The target is an Rrf2 family transcriptional regulator from Poribacteria bacterium.

Target sequence: MGGTQMHLSAKLKYALCAMLELGLQHRNQFISVTTLSEKRSIPGPFLEKLLLELKRAGLTVSRRGPDGGYSLALPPDEIRIGDIFTAVDGPVNFSEGFELQESSEICGFFAELEQEVRDVLNTKTLHELCCHARKIKRLPQPTHSHPFSI

Starting antibody Fv, numbered sequentially along each chain: VH: QVQLQESGPGLVKPSETLSLTCTVSGYPMGPAFSYGWIRQPPGKGLEWIGSIRRNGSTSYNPSLKTRVTISVDTSKNQFSLKLSSVTAADTAVYYCARGWPYSSGGGYYLDEDNHIWGQGTMVTVSS VL: QSALTQPPSASGSPGQSVTISCTGTSSDVRDLNSVSWYQQHPGKAPKLMIYEYNRRASGVPDRFSGSKSGNTASLTVSGLQAEDEADYYCSSSLGDGRLVFGGGTKLTVL

Backbone model:
């Protein structure tokens, strides 16, 4: 009924923002949920759940105490963008729309296409996203710039 | 939920190579996890053999290091153990496991979600 | 030679408390913050009971607790029940990504 568009879910957009902020920190520096929530304008309770999912996927670590919070589990160049997708939204799934048709020819073709998209996402790293974000901060920008415009 | 399952021959002749595969299911192999092999000879304790990360980085028990190779195939969500030149002393239950060992200098600690064990497979070295 | 030493056996009567020690041979064990405790019943894989020396794994009863002092970590089982009869192993990182297990302790419920 309504239009179906290929776009990032709100949860995935927040996950990418959170991971970007963690990737821009000094290595092994922990940032509190409150500070991260404020910096990236992510609702605190939602961010807590999101960081737990990222931790379960092996992308973040946490530490208790006054200097605690969250940090990346790996250097940004070892974290694939596809890992972030899988952690919060699961793999790319084109075939959901084709279950209604139940055509094996179409399902097989889009299953192969899904794999190709997953492969491309796995060739990109959080480091590349961080580098892109740093370039934007150094250049004059319009007042409205979307960090994840595709 | 993540599950680990060992597979491979249960019987190996002396001087040959023991070869096992662990298949990770329910969740893709994560980049920060350590995937490892532990063995237990009958009636004896647990011995860590070694581990590998998804990027191929390995760590081995020094007492076995000259005979052990651990490898990973991320496209199949599998990692493997090869132990060469086996003797009767290598007869044991072999477990695969997912953990996240403490890294030097940083103090990352494993929680319960990072400690997942396979059911184990008995490998007998018979002469 | 293991870098972690456990007593080979321990015992107690139902309802009592038993403590199992796990002592580092200081040169190879950096600290005991990464100590884990595993329970193993005969014919089964080890089950994680305690991680980060004092945190209980999900589903582990409150009567299992962990602690450390000096170069010794301890597992305490209070309110001992027949089902607690098993082998118990400690483990620790060596600080360079290697893992070590203690020799194990057979806990008998009398």
């Amino acid at each position: 009924m309504g239009g179906t568009q290929m776009h990032l879910s709100a949860k995935l957009k927040y996950a990418l923002c959170a991971m970007l902020e963690l990737g821009l920190q000094h290595r092994n520096q922990f940032i509190s949920v409150t500070t991260l929530s404020e910096k990236r304008s992510i609702p605190g309770p939602f961010l807590e759940k999101l960081l737990l999912e990222l931790k379960r996927a092996g992308l973040t670590v946490s530490r208790r105490g006054p200097d605690g919070g969250y940090s990346l589990a790996l250097p940004p160049d070892e974290i694939r963008i596809g890992d972030i997708f899988t952690a919060v939204d699961g793999p790319v799934n084109f075939s959901e729309g084709f279950e209604l048709q139940e055509s094996s020819e179409i399902c097989g073709f889009f299953a192969e296409l899904e794999q190709e998209v997953r492969d491309v996402l796995n060739t990109k790293t959080l480091h590349e996203l961080c580098c892109h974000a740093r370039k934007i901060k150094r250049l004059p920008q319009p007042t409205h710039s979307h960090p994840f415009s595709i | 939920q993540v599950q680990l399952q060992e597979s491979g021959p249960g019987l190996v002749k002396p001087s040959e190579t023991l070869s096992l595969t662990c298949t990770v299911s329910g969740y893709p192999m994560g980049p920060a996890f350590s995937y490892g092999w532990i063995r237990q000879p009958p009636g004896k304790g647990l011995e860590w053999i070694g581990s590998i990360r998804r990027n191929g980085s390995t760590s081995y028990n020094p007492s076995l290091k000259t005979r052990v190779t651990i490898s990973v195939d991320t496209s199949k969500n599998q990692f493997s153990l090869k132990l060469s030149s086996v003797t009767a002393a290598d007869t044991a239950v072999y477990y695969c496991a997912r953990g996240w060992p403490y890294s030097s200098g940083g103090g990352y600690y494993l929680d319960e979600d990072n400690h997942i064990w396979g059911q184990g497979t008995m490998v007998t070295v018979s002469s | 030679q293991s870098a972690l030493t456990q007593p080979p056996s321990a015992s107690g009567s139902p309802g009592q408390s038993v403590t199992i020690s796990c002592t580092g041979t200081s040169s190879d064990v950096r600290d005991l913050n990464s100590v884990s405790w595993y329970q193993q019943h005969p014919g089964k894989a080890p089950k994680l009971m305690i991680y980060e020396y004092n945190r209980r794994a999900s589903g582990v009863p409150d009567r299992f607790s962990g602690s450390k002092s000096g170069n010794t970590a301890s597992l305490t089982v209070s309110g001992l029940q027949a089902e607690d009869e098993a082998d118990y192993y400690c483990s620790s990182s060596l600080g360079d990504g290697r893992l070590v297990f203690g020799g194990g302790t057979k806990l008998t419920v009398l």

All structures and binding effects described here are computed estimates that only experiments could confirm.

## Candidate 1

Heavy Ala32Ile, Asn55Leu and Tyr108Leu together come out behind the starting sequence in the prediction. Ala32, in CDR-H1, lies against target Gly58 and Leu74, and Tyr108, in CDR-H3, against target Val61. Asn55, in CDR-H2, has no lasting contact. The mutant cannot be placed reliably. Isoleucine may crowd the space alanine fits, but no mutation can be singled out.

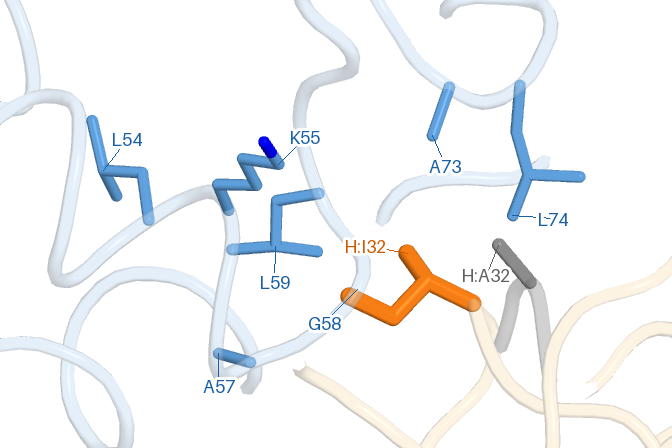
Heavy Ala32Ile on the parent's pose near target Gly58 and Leu74, with the old side chain gray, the new one orange and target residues blue. Dashes in these pictures mark polar contacts in a single prediction; only those that persist from model to model count as bonds in the text.

## Candidate 2

With heavy Arg54Tyr, the design falls behind the parent sequence in the prediction. This CDR-H2 arginine forms a salt bridge with target Asp83 while sitting near the like-charged target Arg80. Neutral tyrosine can neither repel one nor pair electrostatically with the other, and its binding mode is uncertain. The bridge seems worth more than the repulsion costs.

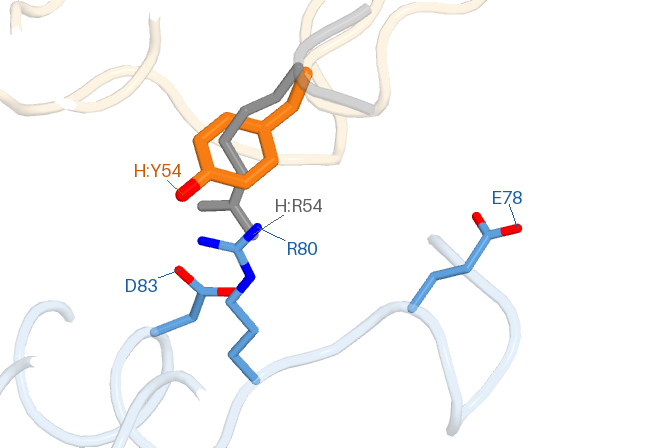
Heavy Arg54Tyr on the parent's pose, beside target Glu78, Arg80 and Asp83.

## Candidate 3

Heavy Trp100Arg comes out ahead in the prediction. In CDR-H3, tryptophan rests on target Val61 and Ala73, whereas arginine hydrogen-bonds to the backbone of target Lys55. The antibody repositions, losing heavy Tyr108's contact with Val61 and heavy Asp111's salt bridge to Lys55. A long, flexible donor that reaches the backbone apparently outweighs those losses. Arg100 joins the parent sequence.

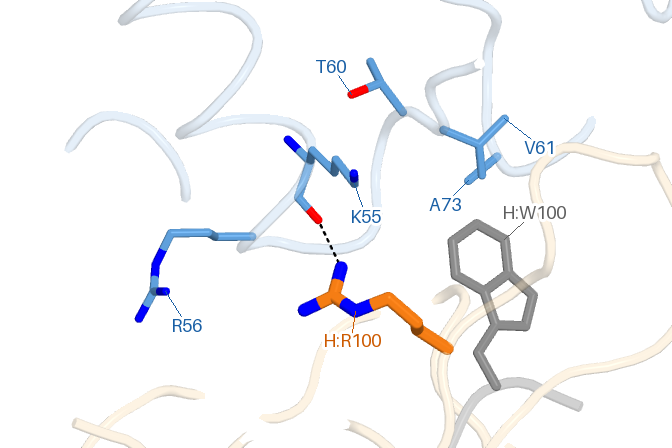
Heavy Trp100Arg with target Lys55, Val61 and Ala73.

## Candidate 4

The prediction puts heavy Pro31Asn, Phe33Thr and Ser103His far behind the parent sequence. In CDR-H1, Pro31 nestles against target Leu59, Leu74 and Asp83, and Phe33 covers target Ala57 and Gly58. Ser103, in CDR-H3, only grazes target Phe30 and residues 61 to 63. No dependable complex emerges. Making two nonpolar contact residues polar is a plausible cause, though histidine's bulk could contribute.

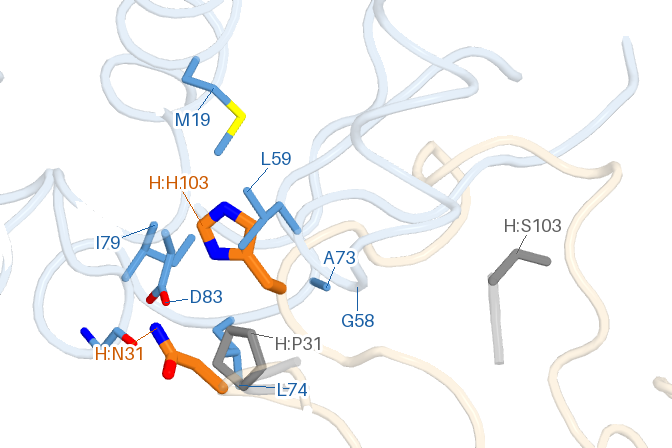
Heavy Ser103His and Pro31Asn on the parent's pose, near target Leu59, Ala73, Leu74 and Asp83.

## Candidate 5

Heavy Pro31Asn alone lands far behind in the prediction, again with no trustworthy placement. This mutation is therefore enough to produce a loss like the previous one. Proline presents a compact nonpolar ring to target Leu59 and Leu74 and restricts the loop's backbone. Asparagine probably gives up both the fit and the rigidity.

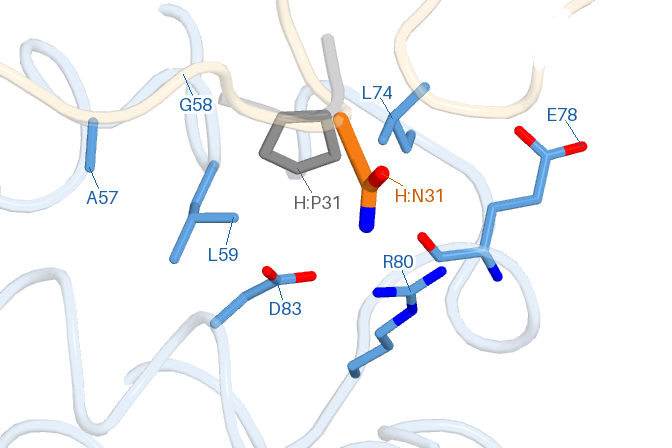
Heavy Pro31Asn on the parent's pose, with target Leu59, Leu74 and Asp83.

## Candidate 6

Pairing heavy Pro31Phe with Arg100Ala leaves the design far behind in the prediction. The new contacts are too uncertain to read. Phenylalanine is nonpolar but much larger than the proline beside the target's two leucines, and alanine's side chain cannot hydrogen-bond to the backbone of target Lys55. Either change could be responsible.

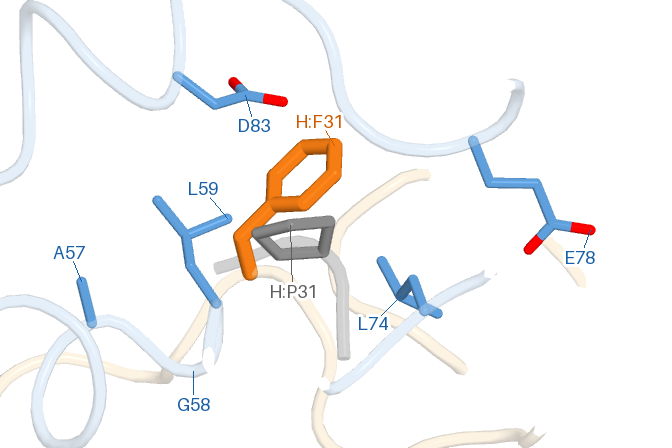
Heavy Pro31Phe near target Leu59, Leu74 and Asp83.

## Candidate 7

Heavy Pro28Phe and Ser104Asp move the design ahead in the prediction. In CDR-H1, Pro28 touches only target Thr86, while the broader phenylalanine also reaches target Ala57 and Ala87. In CDR-H3, Ser104 has no persistent partner, and aspartate just brushes target Arg63. Added nonpolar coverage or favorable charge could explain the gain. Both mutations enter the parent sequence.

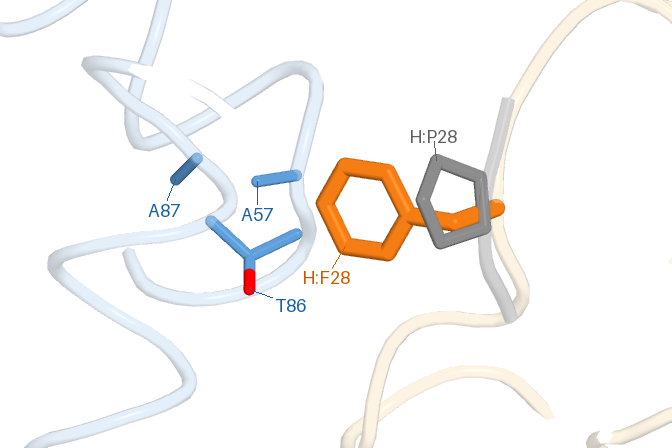
Heavy Pro28Phe with target Ala57, Thr86 and Ala87.

## Candidate 8

Heavy Ala32Gly, Pro101Leu and Asp111Leu come out far ahead in the prediction, yet the new residues touch little. Gly32 only skims target Gly58 and Leu74, where alanine sat snugly. Leu101 trades proline's contact with target Val61 for glancing ones with Val61, Ala73 and Leu74. Position 111 holds no regular contact before or after.

The antibody settles differently, however. Heavy Arg100 now also leans on target Lys55, and heavy Tyr102 gains target Phe30 and Val61, while heavy Phe28 leaves target Ala87. Removing a methyl group and a proline's constraint may let the loops seat better, though credit cannot be divided. All three mutations are carried forward.

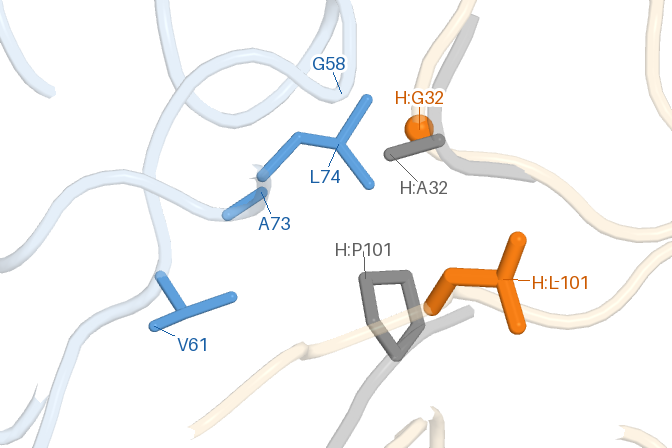
Heavy Ala32Gly and Pro101Leu near target Gly58, Val61, Ala73 and Leu74.

## Candidate 9

Combining heavy Phe28Pro and Phe33Tyr drops the design far behind the parent sequence in the prediction. Phe28 lies on target Thr86 and Phe33 on target Ala57 and Gly58, but the mutant has no reliable binding arrangement. Proline shrinks the first contact surface, and tyrosine adds a hydroxyl that may find neither room nor a partner at the second.

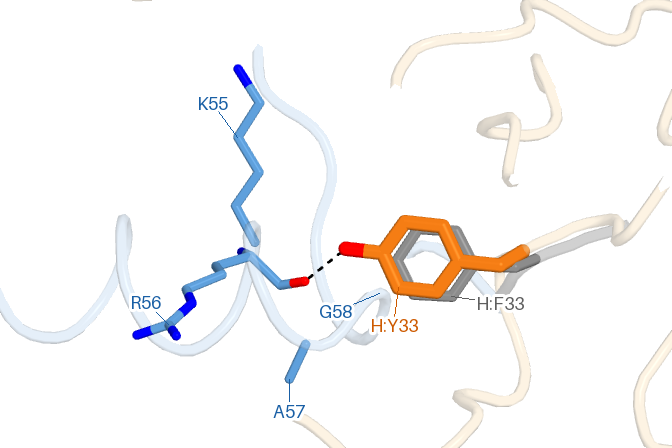
Heavy Phe33Tyr beside target Arg56, Ala57 and Gly58.

## Candidate 10

Heavy Phe33Leu finishes far behind in the prediction. Leucine still contacts target Ala57 and Gly58, but heavy Arg100 loses its hydrogen bond to the target Lys55 backbone, and heavy Tyr108 loses its contact with target Leu74. The flat phenyl ring may set the position of CDR-H3 in a way that a smaller, branched side chain cannot.

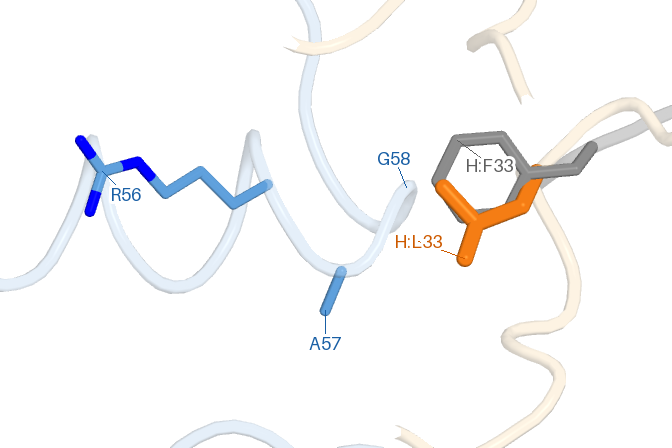
Heavy Phe33Leu with target Arg56, Ala57 and Gly58.

## Candidate 11

Heavy Arg100Pro and Leu111Asp, with light Tyr53Asp, come out behind in the prediction. Proline keeps neither arginine's backbone hydrogen bond nor its contacts with target Lys55 and Val61. Asp111 regains the salt bridge to Lys55, and light position 53, in CDR-L2, remains unengaged.

As the antibody moves, heavy Pro31 loses target Asp83, heavy Tyr102 loses target Phe30, and heavy Ser103 loses a backbone hydrogen bond to target Arg27. The restored bridge does not appear to compensate.

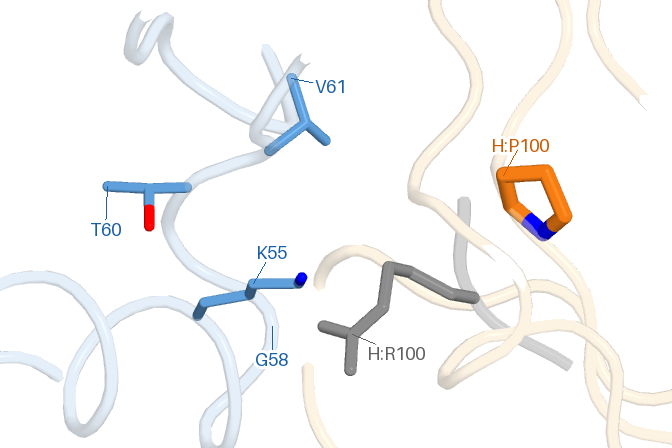
Heavy Arg100Pro near target Lys55 and Val61.

## Candidate 12

Reverting heavy Gly32Ala, Leu101Pro and Asp104Ser sends the design far behind in the prediction, with its placement unresolved. The parent's residues make only faint contacts: Gly32 with target Gly58 and Leu74, Leu101 around target Val61 and Ala73, and Asp104 with target Arg27 and Asn28. Such contacts hardly explain the loss, which suggests an effect on loop shape. Leu111, still present, does not sustain the earlier gain without them.

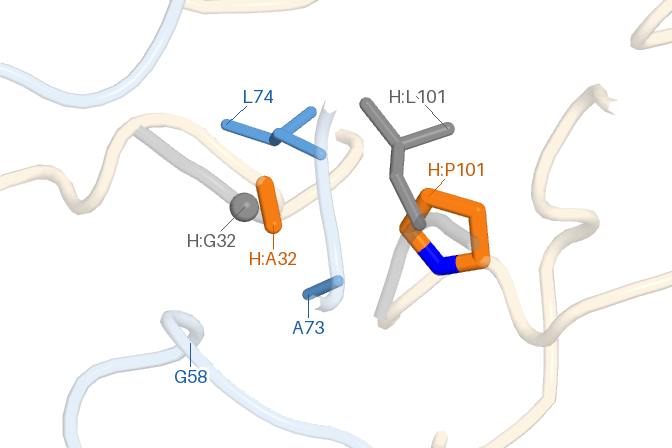
Heavy Gly32Ala and Leu101Pro beside target Gly58, Ala73 and Leu74.

## Candidate 13

Heavy Phe28Pro by itself comes out about level with the parent sequence in the prediction. Proline gives up the contact with target Thr86, which thus seems dispensable in this background. That points to Phe33Tyr as the likely cause of candidate 9's loss. The parent sequence keeps Phe28.

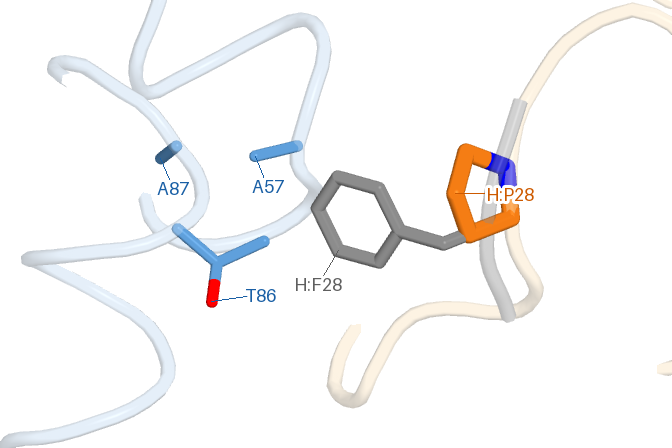
Heavy Phe28Pro near target Ala57, Thr86 and Ala87.

## Candidate 14

In the prediction, heavy Phe28Leu with Pro31Phe trails far behind. No credible complex shows what replaces their contacts with target Thr86 and with target Leu59, Leu74 and Asp83. Since position 28 tolerates losing its contact, suspicion falls on Phe31, whose large ring probably cannot fit where proline does.

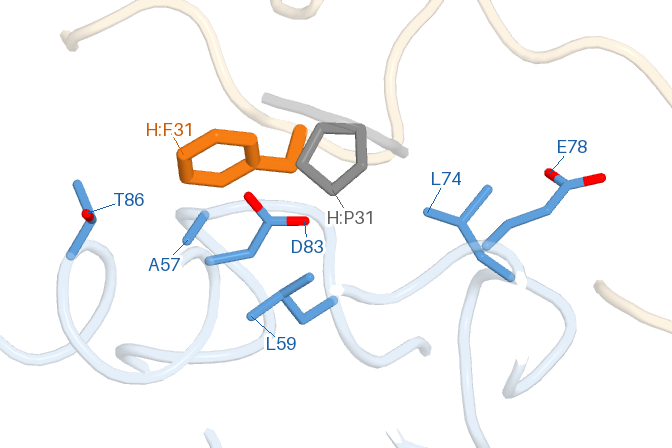
Heavy Pro31Phe among target Leu59, Leu74, Asp83 and Thr86.

## Candidate 15

Heavy Gly26Ser, Tyr27His and Phe28Tyr roughly tie with the parent sequence in the prediction. Ser26 loses glycine's slight touch on target Arg56, and His27 loses tyrosine's contacts with target Arg56 and Ala57. Tyr28 keeps target Thr86, adds Ala57 and hydrogen-bonds to target Asp83. Gains may offset losses, or this end of CDR-H1 may matter little. The parent sequence is unchanged.

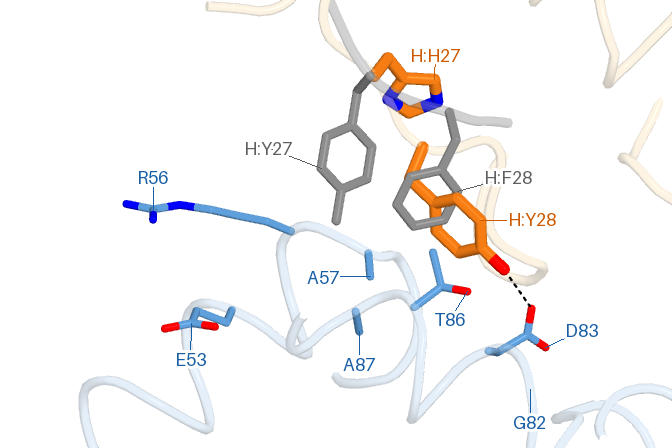
Heavy Phe28Tyr and Tyr27His with target Arg56, Ala57, Asp83 and Thr86.

## Candidate 16

Heavy Pro31His and Asp104Glu end up far behind in the prediction. Histidine leaves target Leu59 and only grazes target Leu74, Arg80 and Asp83, while Glu104 retains a faint contact with target Asn28 but not Arg27. Heavy Arg54 moves away from Arg80 and loses its salt bridge to Asp83, and heavy Tyr102 loses target Phe30. Given the other substitutions at position 31, losing proline is the likelier cause.

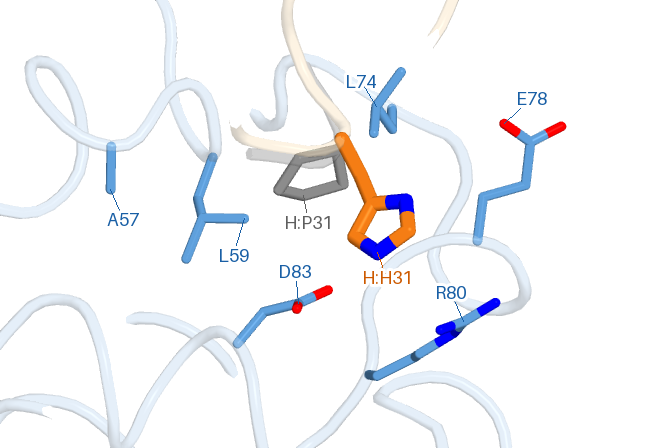
Heavy Pro31His near target Leu59, Leu74, Arg80 and Asp83.

## What the predictions favor

Candidate 8 is the best design, far ahead of the start in the prediction and with a confidently modelled interface. It carries heavy Pro28Phe, Ala32Gly, Trp100Arg, Pro101Leu, Ser104Asp and Asp111Leu.

Final sequence: VH: QVQLQESGPGLVKPSETLSLTCTVSGYFMGPGFSYGWIRQPPGKGLEWIGSIRRNGSTSYNPSLKTRVTISVDTSKNQFSLKLSSVTAADTAVYYCARGRLYSDGGGYYLLEDNHIWGQGTMVTVSS VL: QSALTQPPSASGSPGQSVTISCTGTSSDVRDLNSVSWYQQHPGKAPKLMIYEYNRRASGVPDRFSGSKSGNTASLTVSGLQAEDEADYYCSSSLGDGRLVFGGGTKLTVL

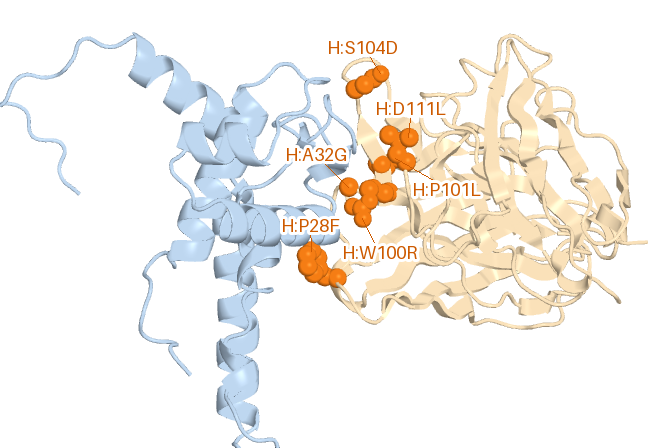
The final complex, with the target pale blue, the antibody pale orange and side chains that differ from the start as orange spheres.

The predictions favor close shape matching by CDR-H1: a compact proline at heavy 31 against target Leu59 and Leu74, and phenylalanine at heavy 33 over target Ala57 and Gly58. They also favor arginine at heavy 100, reaching the target Lys55 backbone, and at heavy 54, pairing with target Asp83. Heavy Gly32 and Leu101 belong to the best combination, perhaps by letting the loops settle, while heavy 26 to 28 appear more forgiving.

Other modelled contacts lack individual tests. Heavy Tyr102 covers target Phe30, Val61 and Ala73, heavy Ser103 makes backbone hydrogen bonds with target Arg27 and Ala73, and heavy Arg53 and Tyr108 engage target Glu78. Light Arg55 sits near the like-charged target Arg63 and Arg64, at unknown cost.

The predictions argue against polar or bulky replacements at heavy 31, even conservative changes at heavy 33, and giving up either the Asp83 salt bridge or heavy Arg100's hold on the target backbone.